User: A phenylalanine sits on a loop of my target, the iron-sulfur cluster repair di-iron protein from Comamonadaceae. I have a 67-residue minibinder modelled against that loop and the neighboring helices.

Target: MNARLPTTQAETFVPGSDPAALIDHILERYHAVHRTQLPELIRMARRVEAVHREHPQVPAGLADVLDAMEQDLLVHMQKEEAILFPLLKAGGNPFVGQPISMMRAEHIEHGATLDRLAGLTNNATPPQGACNTWRALYAGIAQLSEDLAHHIHLENNVLFAQFEAPQVVAKSTPSHSPCCGSCGG

Starting binder: VNYLAEILAGYSKSELKEIKEEFEEFMEKFLKFDKLDKKSGKGKKKIKKKFEEFLKEFREAVKELLQ

Modelled complex:
Amino acid sequence: MNARLPTTQAETFVPGSDPAALIDHILERYHAVHRTQLPELIRMARRVEAVHREHPQVPAGLADVLDAMEQDLLVHMQKEEAILFPLLKAGGNPFVGQPISMMRAEHIEHGATLDRLAGLTNNATPPQGACNTWRALYAGIAQLSEDLAHHIHLENNVLFAQFEAPQVVAKSTPSHSPCCGSCGG
Amino acid sequence: VNYLAEILAGYSKSELKEIKEEFEEFMEKFLKFDKLDKKSGKGKKKIKKKFEEFLKEFREAVKELLQ
Repeated sequence: MNARLPTTQAETFVPGSDPAALIDHILERYHAVHRTQLPELIRMARRVEAVHREHPQVPAGLADVLDAMEQDLLVHMQKEEAILFPLLKAGGNPFVGQPISMMRAEHIEHGATLDRLAGLTNNATPPQGACNTWRALYAGIAQLSEDLAHHIHLENNVLFAQFEAPQVVAKSTPSHSPCCGSCGG
Repeated sequence: VNYLAEILAGYSKSELKEIKEEFEEFMEKFLKFDKLDKKSGKGKKKIKKKFEEFLKEFREAVKELLQ
């Protein structure tokens, strides 16, 4: 049932997973994939909105939301790719919690955008009689939503958690002190 | 908790200078990408402003410790 190769089903990545391997997976499975998903979804959304503008269930404004989302996500990923991920691969630094906190806050905004997409598309449910492009658009939005949720989960709960010593003041945890077992997240 | 003061006071002055340069360069590069995002929403702009203010506070705290 979950036979898809390199899936996001937490197949190999748990808290404590090697950061370099996890980062490479995130880059290939999510960052690269989103870059191809979003232009296609934007193109389909513009076509659906133009062709079906008279339809009472047309997702008016969807292409603009997707376009803004693409720009926001591209910048977000570029900050991770060019700056944060290389730092994490090198073992972090005493202040890495700040850029991580910024990325977590942006992930909350990405989640809010997914909620807006769900509202515009009736939870990615095409209207009766929707054409093939309309159905493909909504299937792609559902796929994007699932992919982005898994992407955020891996970053927040598997990757970033390894580097978020709550405060460096907490004894400059110099290496992997294993006594911090109560931080579940 | 005043974590900036506690974190920074734990370093020697030579360490503090190195940390300051590295962290400022990192954060300035980070925020520079955000300036290129002309389509960002209000939430992302608030996040950016909050971290710009943190960077300002960081600089001032380090300046006081280095005299």

Reply: Every structure and outcome here comes from computational prediction, and none from experiment. Each mutant is compared with the parent, the best binder so far.

User: What happens with Leu8→Met and Phe23→Gly? These binder residues, in the first and second helices, both rest against that loop residue, target Phe95.

Reply: Computed binding goes down, and the mutant has no reliable placement on the target. Losing the ring at 23 may leave Phe95 poorly covered, though the methionine could also contribute.

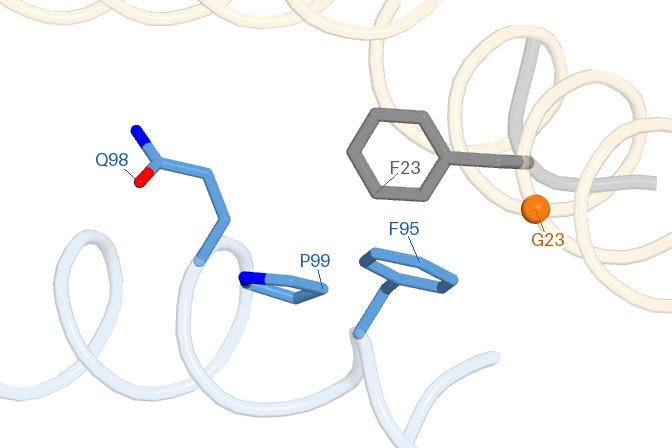
Phe23→Gly near target Phe95, Gln98 and Pro99, with the old side chain gray, the new one orange and target residues blue. Here and below, any dashes link polar atoms that lie close in one sampled model; some don't hold up in repeat predictions, and the text doesn't count them.

User: How about Ile19→His, Lys29→Arg and Phe33→Leu in the second helix? Ile19 touches target Phe95, Lys29 touches Ile83, and Phe33 lies over Gln78, Lys79, Ala82 and Ile83.

Reply: That is a predicted gain, and the mutant becomes the parent. His19 reaches target Pro94 as well as Phe95. Arg29 keeps Ile83 and hydrogen-bonds to the backbone of Ala82, which Leu33 no longer touches. The added contacts may help, but no single mutation can take the credit.

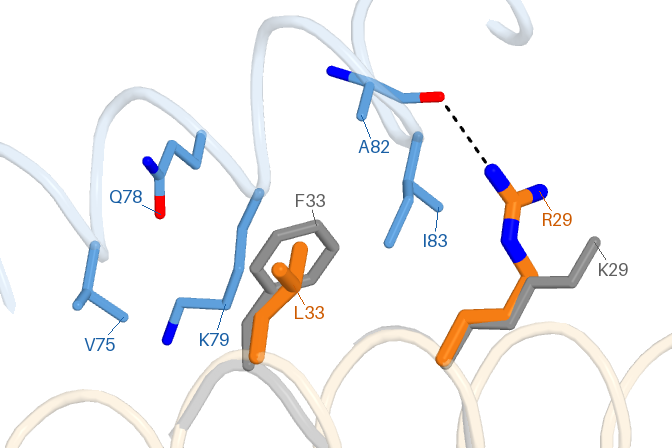
Phe33→Leu and Lys29→Arg beside target Gln78, Lys79, Ala82 and Ile83.

User: In the same helix, Asp34 forms a salt bridge with target Lys79 while sitting near the like-charged Glu106, and Leu36's backbone hydrogen-bonds to Gln71. What do Asp34→Leu and Leu36→Val do?

Reply: Predicted affinity falls sharply, with no dependable binding arrangement. Leucine cannot pair with Lys79's charge, which may outweigh any relief near Glu106. Valine also suits helices less well, so the cause is uncertain.

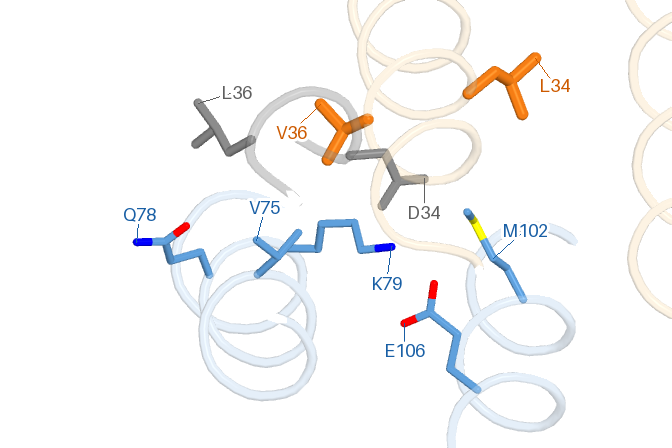
Asp34→Leu and Leu36→Val near target Val75, Lys79 and Glu106.

User: And Phe30→Leu? That second-helix ring nestles among target Lys79, Ile83, Pro99, Met102 and Met103.

Reply: It brings a large predicted loss, and the complex becomes uncertain. Leucine is still hydrophobic, but probably too small to span this mostly nonpolar hollow.

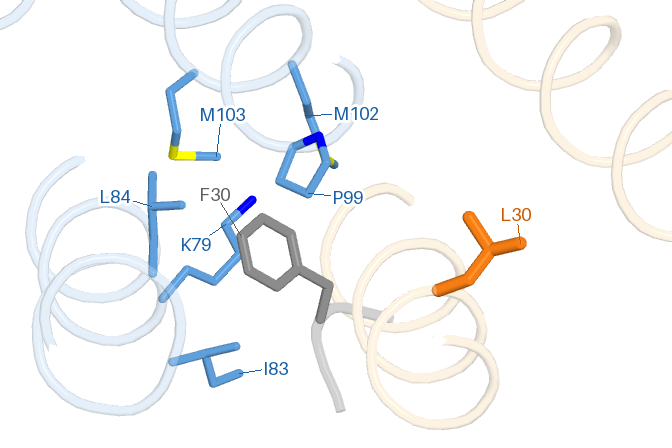
Phe30→Leu amid target Lys79, Ile83, Pro99, Met102 and Met103.

User: What about Phe51→Leu in the third helix, where the ring lies against target Gln98 and Met102?

Reply: The mutant scores far below the parent and cannot be docked convincingly. Leucine's branched shape may fit badly here, but the contacts don't establish why.

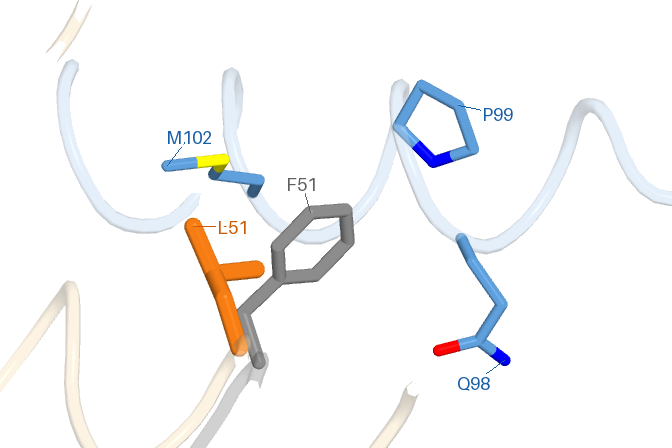
Phe51→Leu beside target Gln98, Pro99 and Met102.

User: Tyr11, in a binder loop, grazes target Pro94, and third-helix Phe54 meets Gln98. How do Tyr11→Leu and Phe54→Tyr fare?

Reply: Computed binding goes up substantially, and both mutations carry forward. Leu11 sits against target Pro94 and Phe95, binder Ile7 now reaches Pro94 too, and Tyr54 stays on Gln98. A snugger hydrophobic wrap around the target loop is a plausible reason, although the tyrosine may share the credit.

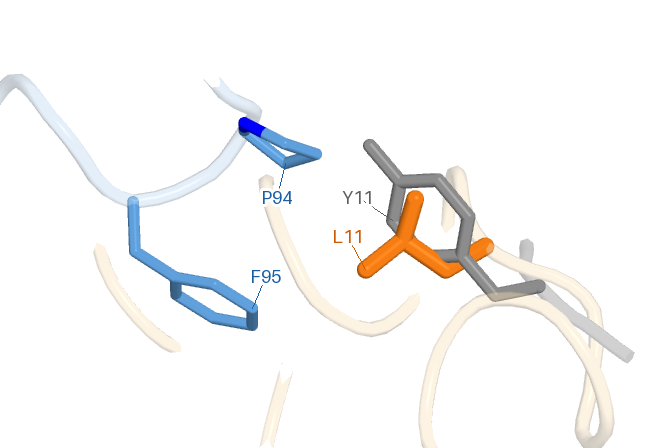
Tyr11→Leu next to target Pro94 and Phe95.

User: What does Ile47→Phe do? This third-helix isoleucine leans on target Ala105 and Glu106.

Reply: The predicted effect is strongly negative, leaving the binder's position unresolved. A rigid ring probably needs more room than this spot against the target helix offers.

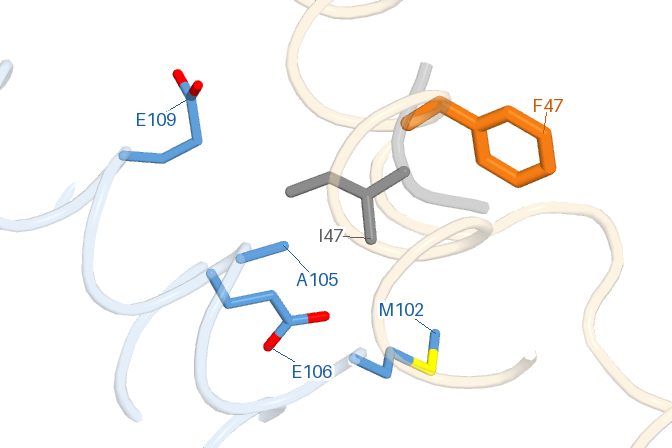
Ile47→Phe near target Met102, Ala105, Glu106 and Glu109.

User: And Phe51→Gly? In the current parent, that ring contacts target Gln98, Ser101 and Met102.

Reply: Predicted affinity rises, making this the new parent. Gly51 only brushes Gln98 and Met102, while binder Leu36 and Asp37 lose their contacts with target Gln71, and Asp37 moves away from the like-charged Asp72. The binder may settle differently without the side chain, but the contacts don't really explain why glycine helps where leucine hurts.

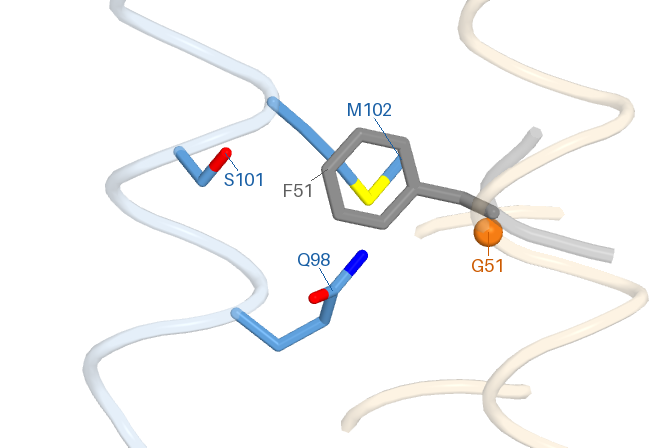
Phe51→Gly beside target Gln98, Ser101 and Met102.

User: Suppose Phe30→Leu comes with Asp34→Gly. Phe30 still fills the hollow by target Ile83 and Met102, and Asp34 still pairs with Lys79.

Reply: Computed binding drops steeply, and no trustworthy complex emerges. Phe30→Leu is damaging alone in an earlier parent, so it may suffice here. Glycine removes the salt bridge and could loosen the helix, but its share is unknown.

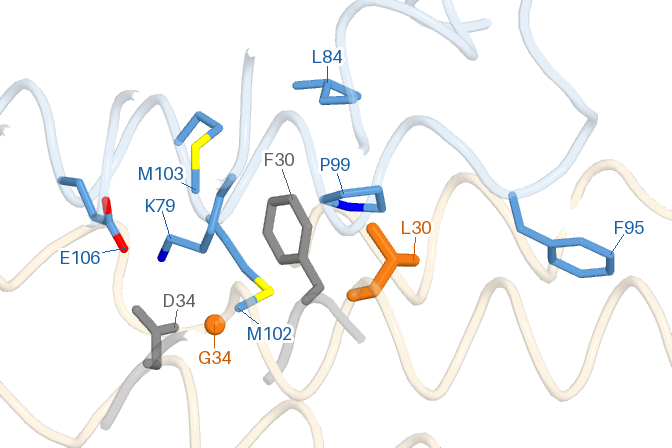
Phe30→Leu and Asp34→Gly near target Lys79, Pro99, Met102 and Glu106.

User: What about Leu8→Tyr, where the first-helix leucine touches target Phe95?

Reply: The predicted loss is large. Tyr8 still touches Phe95, but binder Leu4 loses that contact and Ile7 loses target Pro94. Binder Asp37 also returns toward the like-charged target Asp72. The bulkier ring seems to push its neighbors off the loop.

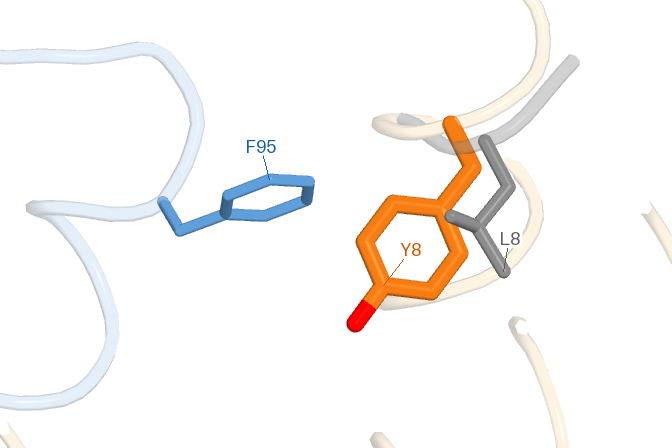
Leu8→Tyr beside target Phe95.

User: How do Gly51→Val and Phe58→Val compare with the parent? Both are in the third helix, with Gly51 skimming target Gln98 and Met102, and Phe58 against Phe95.

Reply: Together they score far below it, without a credible bound structure. Valine at 58 may be too short to reach Phe95, and a branched side chain at 51 may fit poorly, as leucine seems to. Either could be responsible.

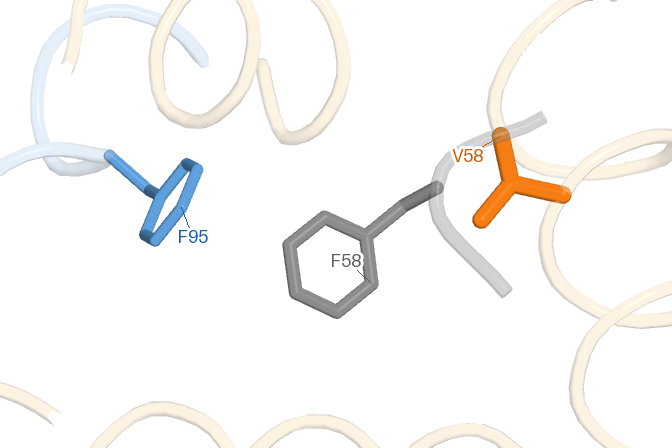
Phe58→Val beside target Phe95.

User: And Leu11→Val with Gly43→Ala? Leu11 covers target Pro94 and Phe95, while Gly43, in the third helix, lightly touches Glu109.

Reply: Predicted affinity falls a long way, and the docking is uncertain. Valine may lack leucine's reach toward the loop, or alanine's methyl group may crowd Glu109.

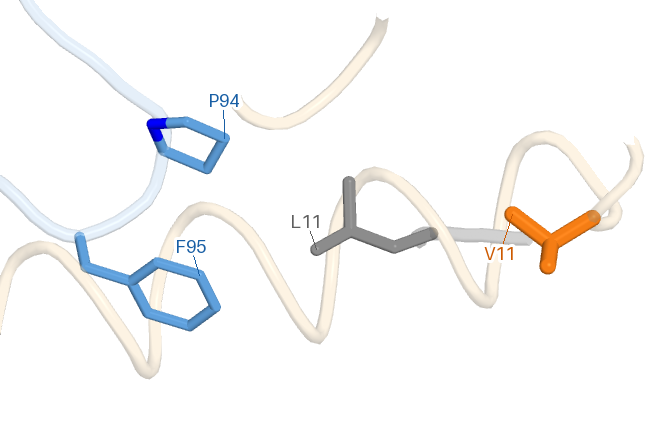
Leu11→Val next to target Pro94 and Phe95.

User: What about Tyr3→Glu, near the binder's N-terminus? The tyrosine has no consistent partner on the target.

Reply: The predicted effect is about neutral, so the parent stays. Glutamate finds no lasting partner either, which suggests this position contributes little to the interface.

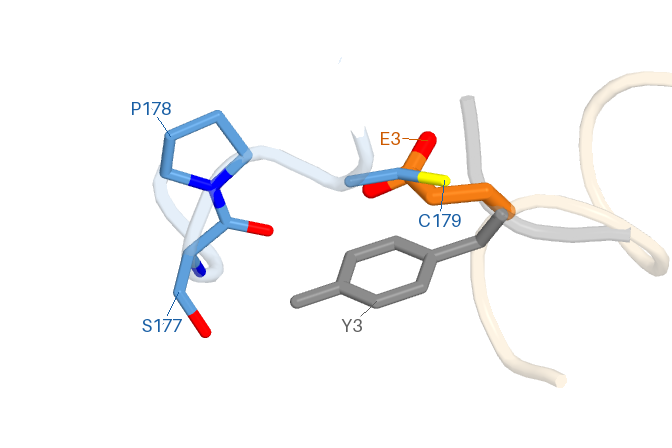
Tyr3→Glu with target Ser177, Pro178 and Cys179.

User: What happens with Phe23→Leu and Leu31→Met in the second helix, plus Lys50→Arg in the third? Phe23 contacts target Phe95 and Pro99, whereas Leu31 just grazes Met102 and Lys50 grazes Gln98.

Reply: Computed binding goes down heavily, with no well-defined complex. Phe23 is the likeliest cause, since it has the firmest contacts and the mutant with glycine there also loses ground. Neither mutant isolates it, though.

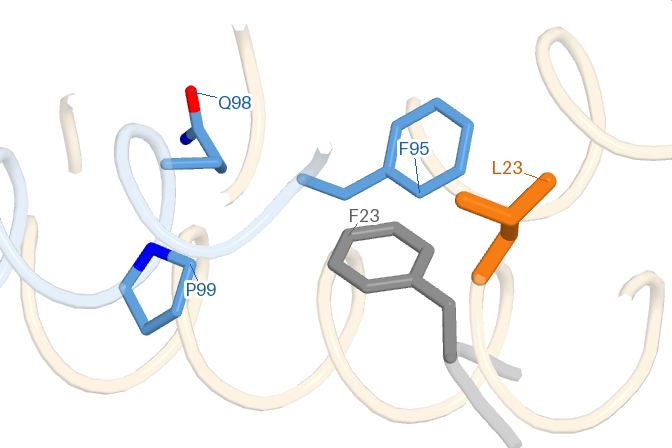
Phe23→Leu near target Phe95, Gln98 and Pro99.

User: And Phe26→Val with Lys44→Arg? Second-helix Phe26 lies across target Ile83, Leu84, Leu87 and Pro99, and third-helix Lys44 forms a salt bridge with Asp72.

Reply: The pair gives a predicted gain and is kept. Val26 retains only Ile83 and Pro99. Arg44 forms salt bridges with both Asp72 and Glu106 and hydrogen-bonds to Asp72's backbone, despite the positive Lys79 nearby. Elsewhere, binder Asn2 hydrogen-bonds to the backbone of target Gly97, and binder Glu22 to target Asn93. Arginine's broad charged tip may suit the acidic pair, and valine may let the helix settle, but their contributions can't be separated.

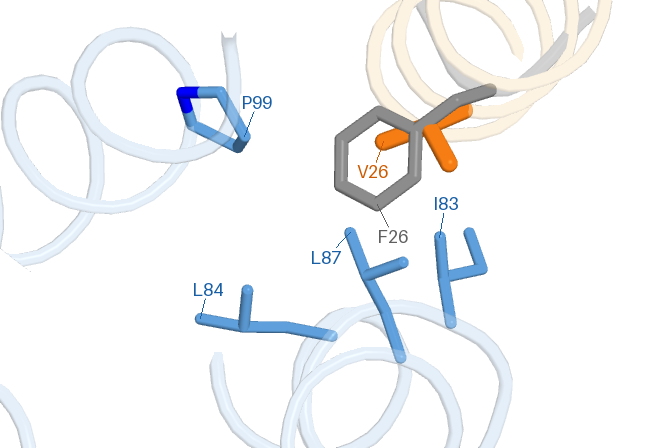
Phe26→Val beside target Ile83, Leu84, Leu87 and Pro99.

User: Which design is best overall?

Reply: That last mutant, which scores far above the start and has a confidently predicted interface. It carries Tyr11→Leu, Ile19→His, Phe26→Val, Lys29→Arg, Phe33→Leu, Lys44→Arg, Phe51→Gly and Phe54→Tyr.

Final binder: VNYLAEILAGLSKSELKEHKEEFEEVMERFLKLDKLDKKSGKGRKKIKKKGEEYLKEFREAVKELLQ

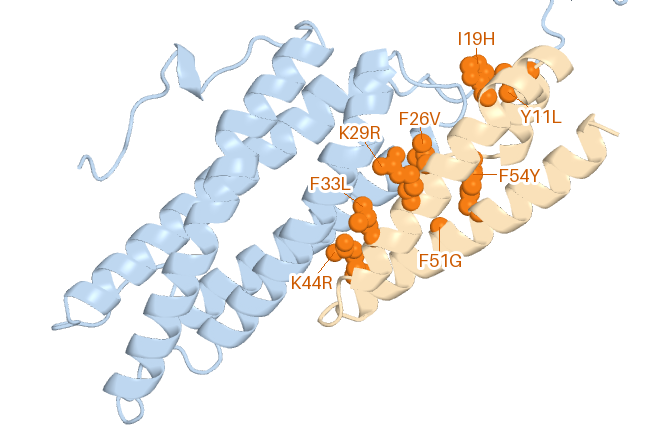
The whole final complex, with the target pale blue, the binder pale orange and side chains that differ from the start as orange spheres.

User: So what does this target want from a binder?

Reply: The predictions favor a close, largely hydrophobic wrap around target Pro94 and Phe95, built from binder Leu4, Ile7, Leu8, Leu11, His19, Phe23 and Phe58. They also favor a phenylalanine at binder position 30, in the hollow lined by target Ile83, Pro99, Met102 and Met103, with compact Ile47 against target Ala105.

At the polar edge they favor complementary partners: binder Asp34 for target Lys79, Arg44 for Asp72 and Glu106, and Arg29 for the backbone of Ala82. Support for these comes from combined mutations, so it is less certain.

The clearest things to avoid are tyrosine at binder position 8, phenylalanine at 47, and leucine at 30 or 51. More tentatively, avoid shrinking 23 or 58, shortening Leu11, or removing the charge at 34. Larger side chains are not always favored: glycine scores above phenylalanine at 51, and the best design has smaller residues at 26 and 33.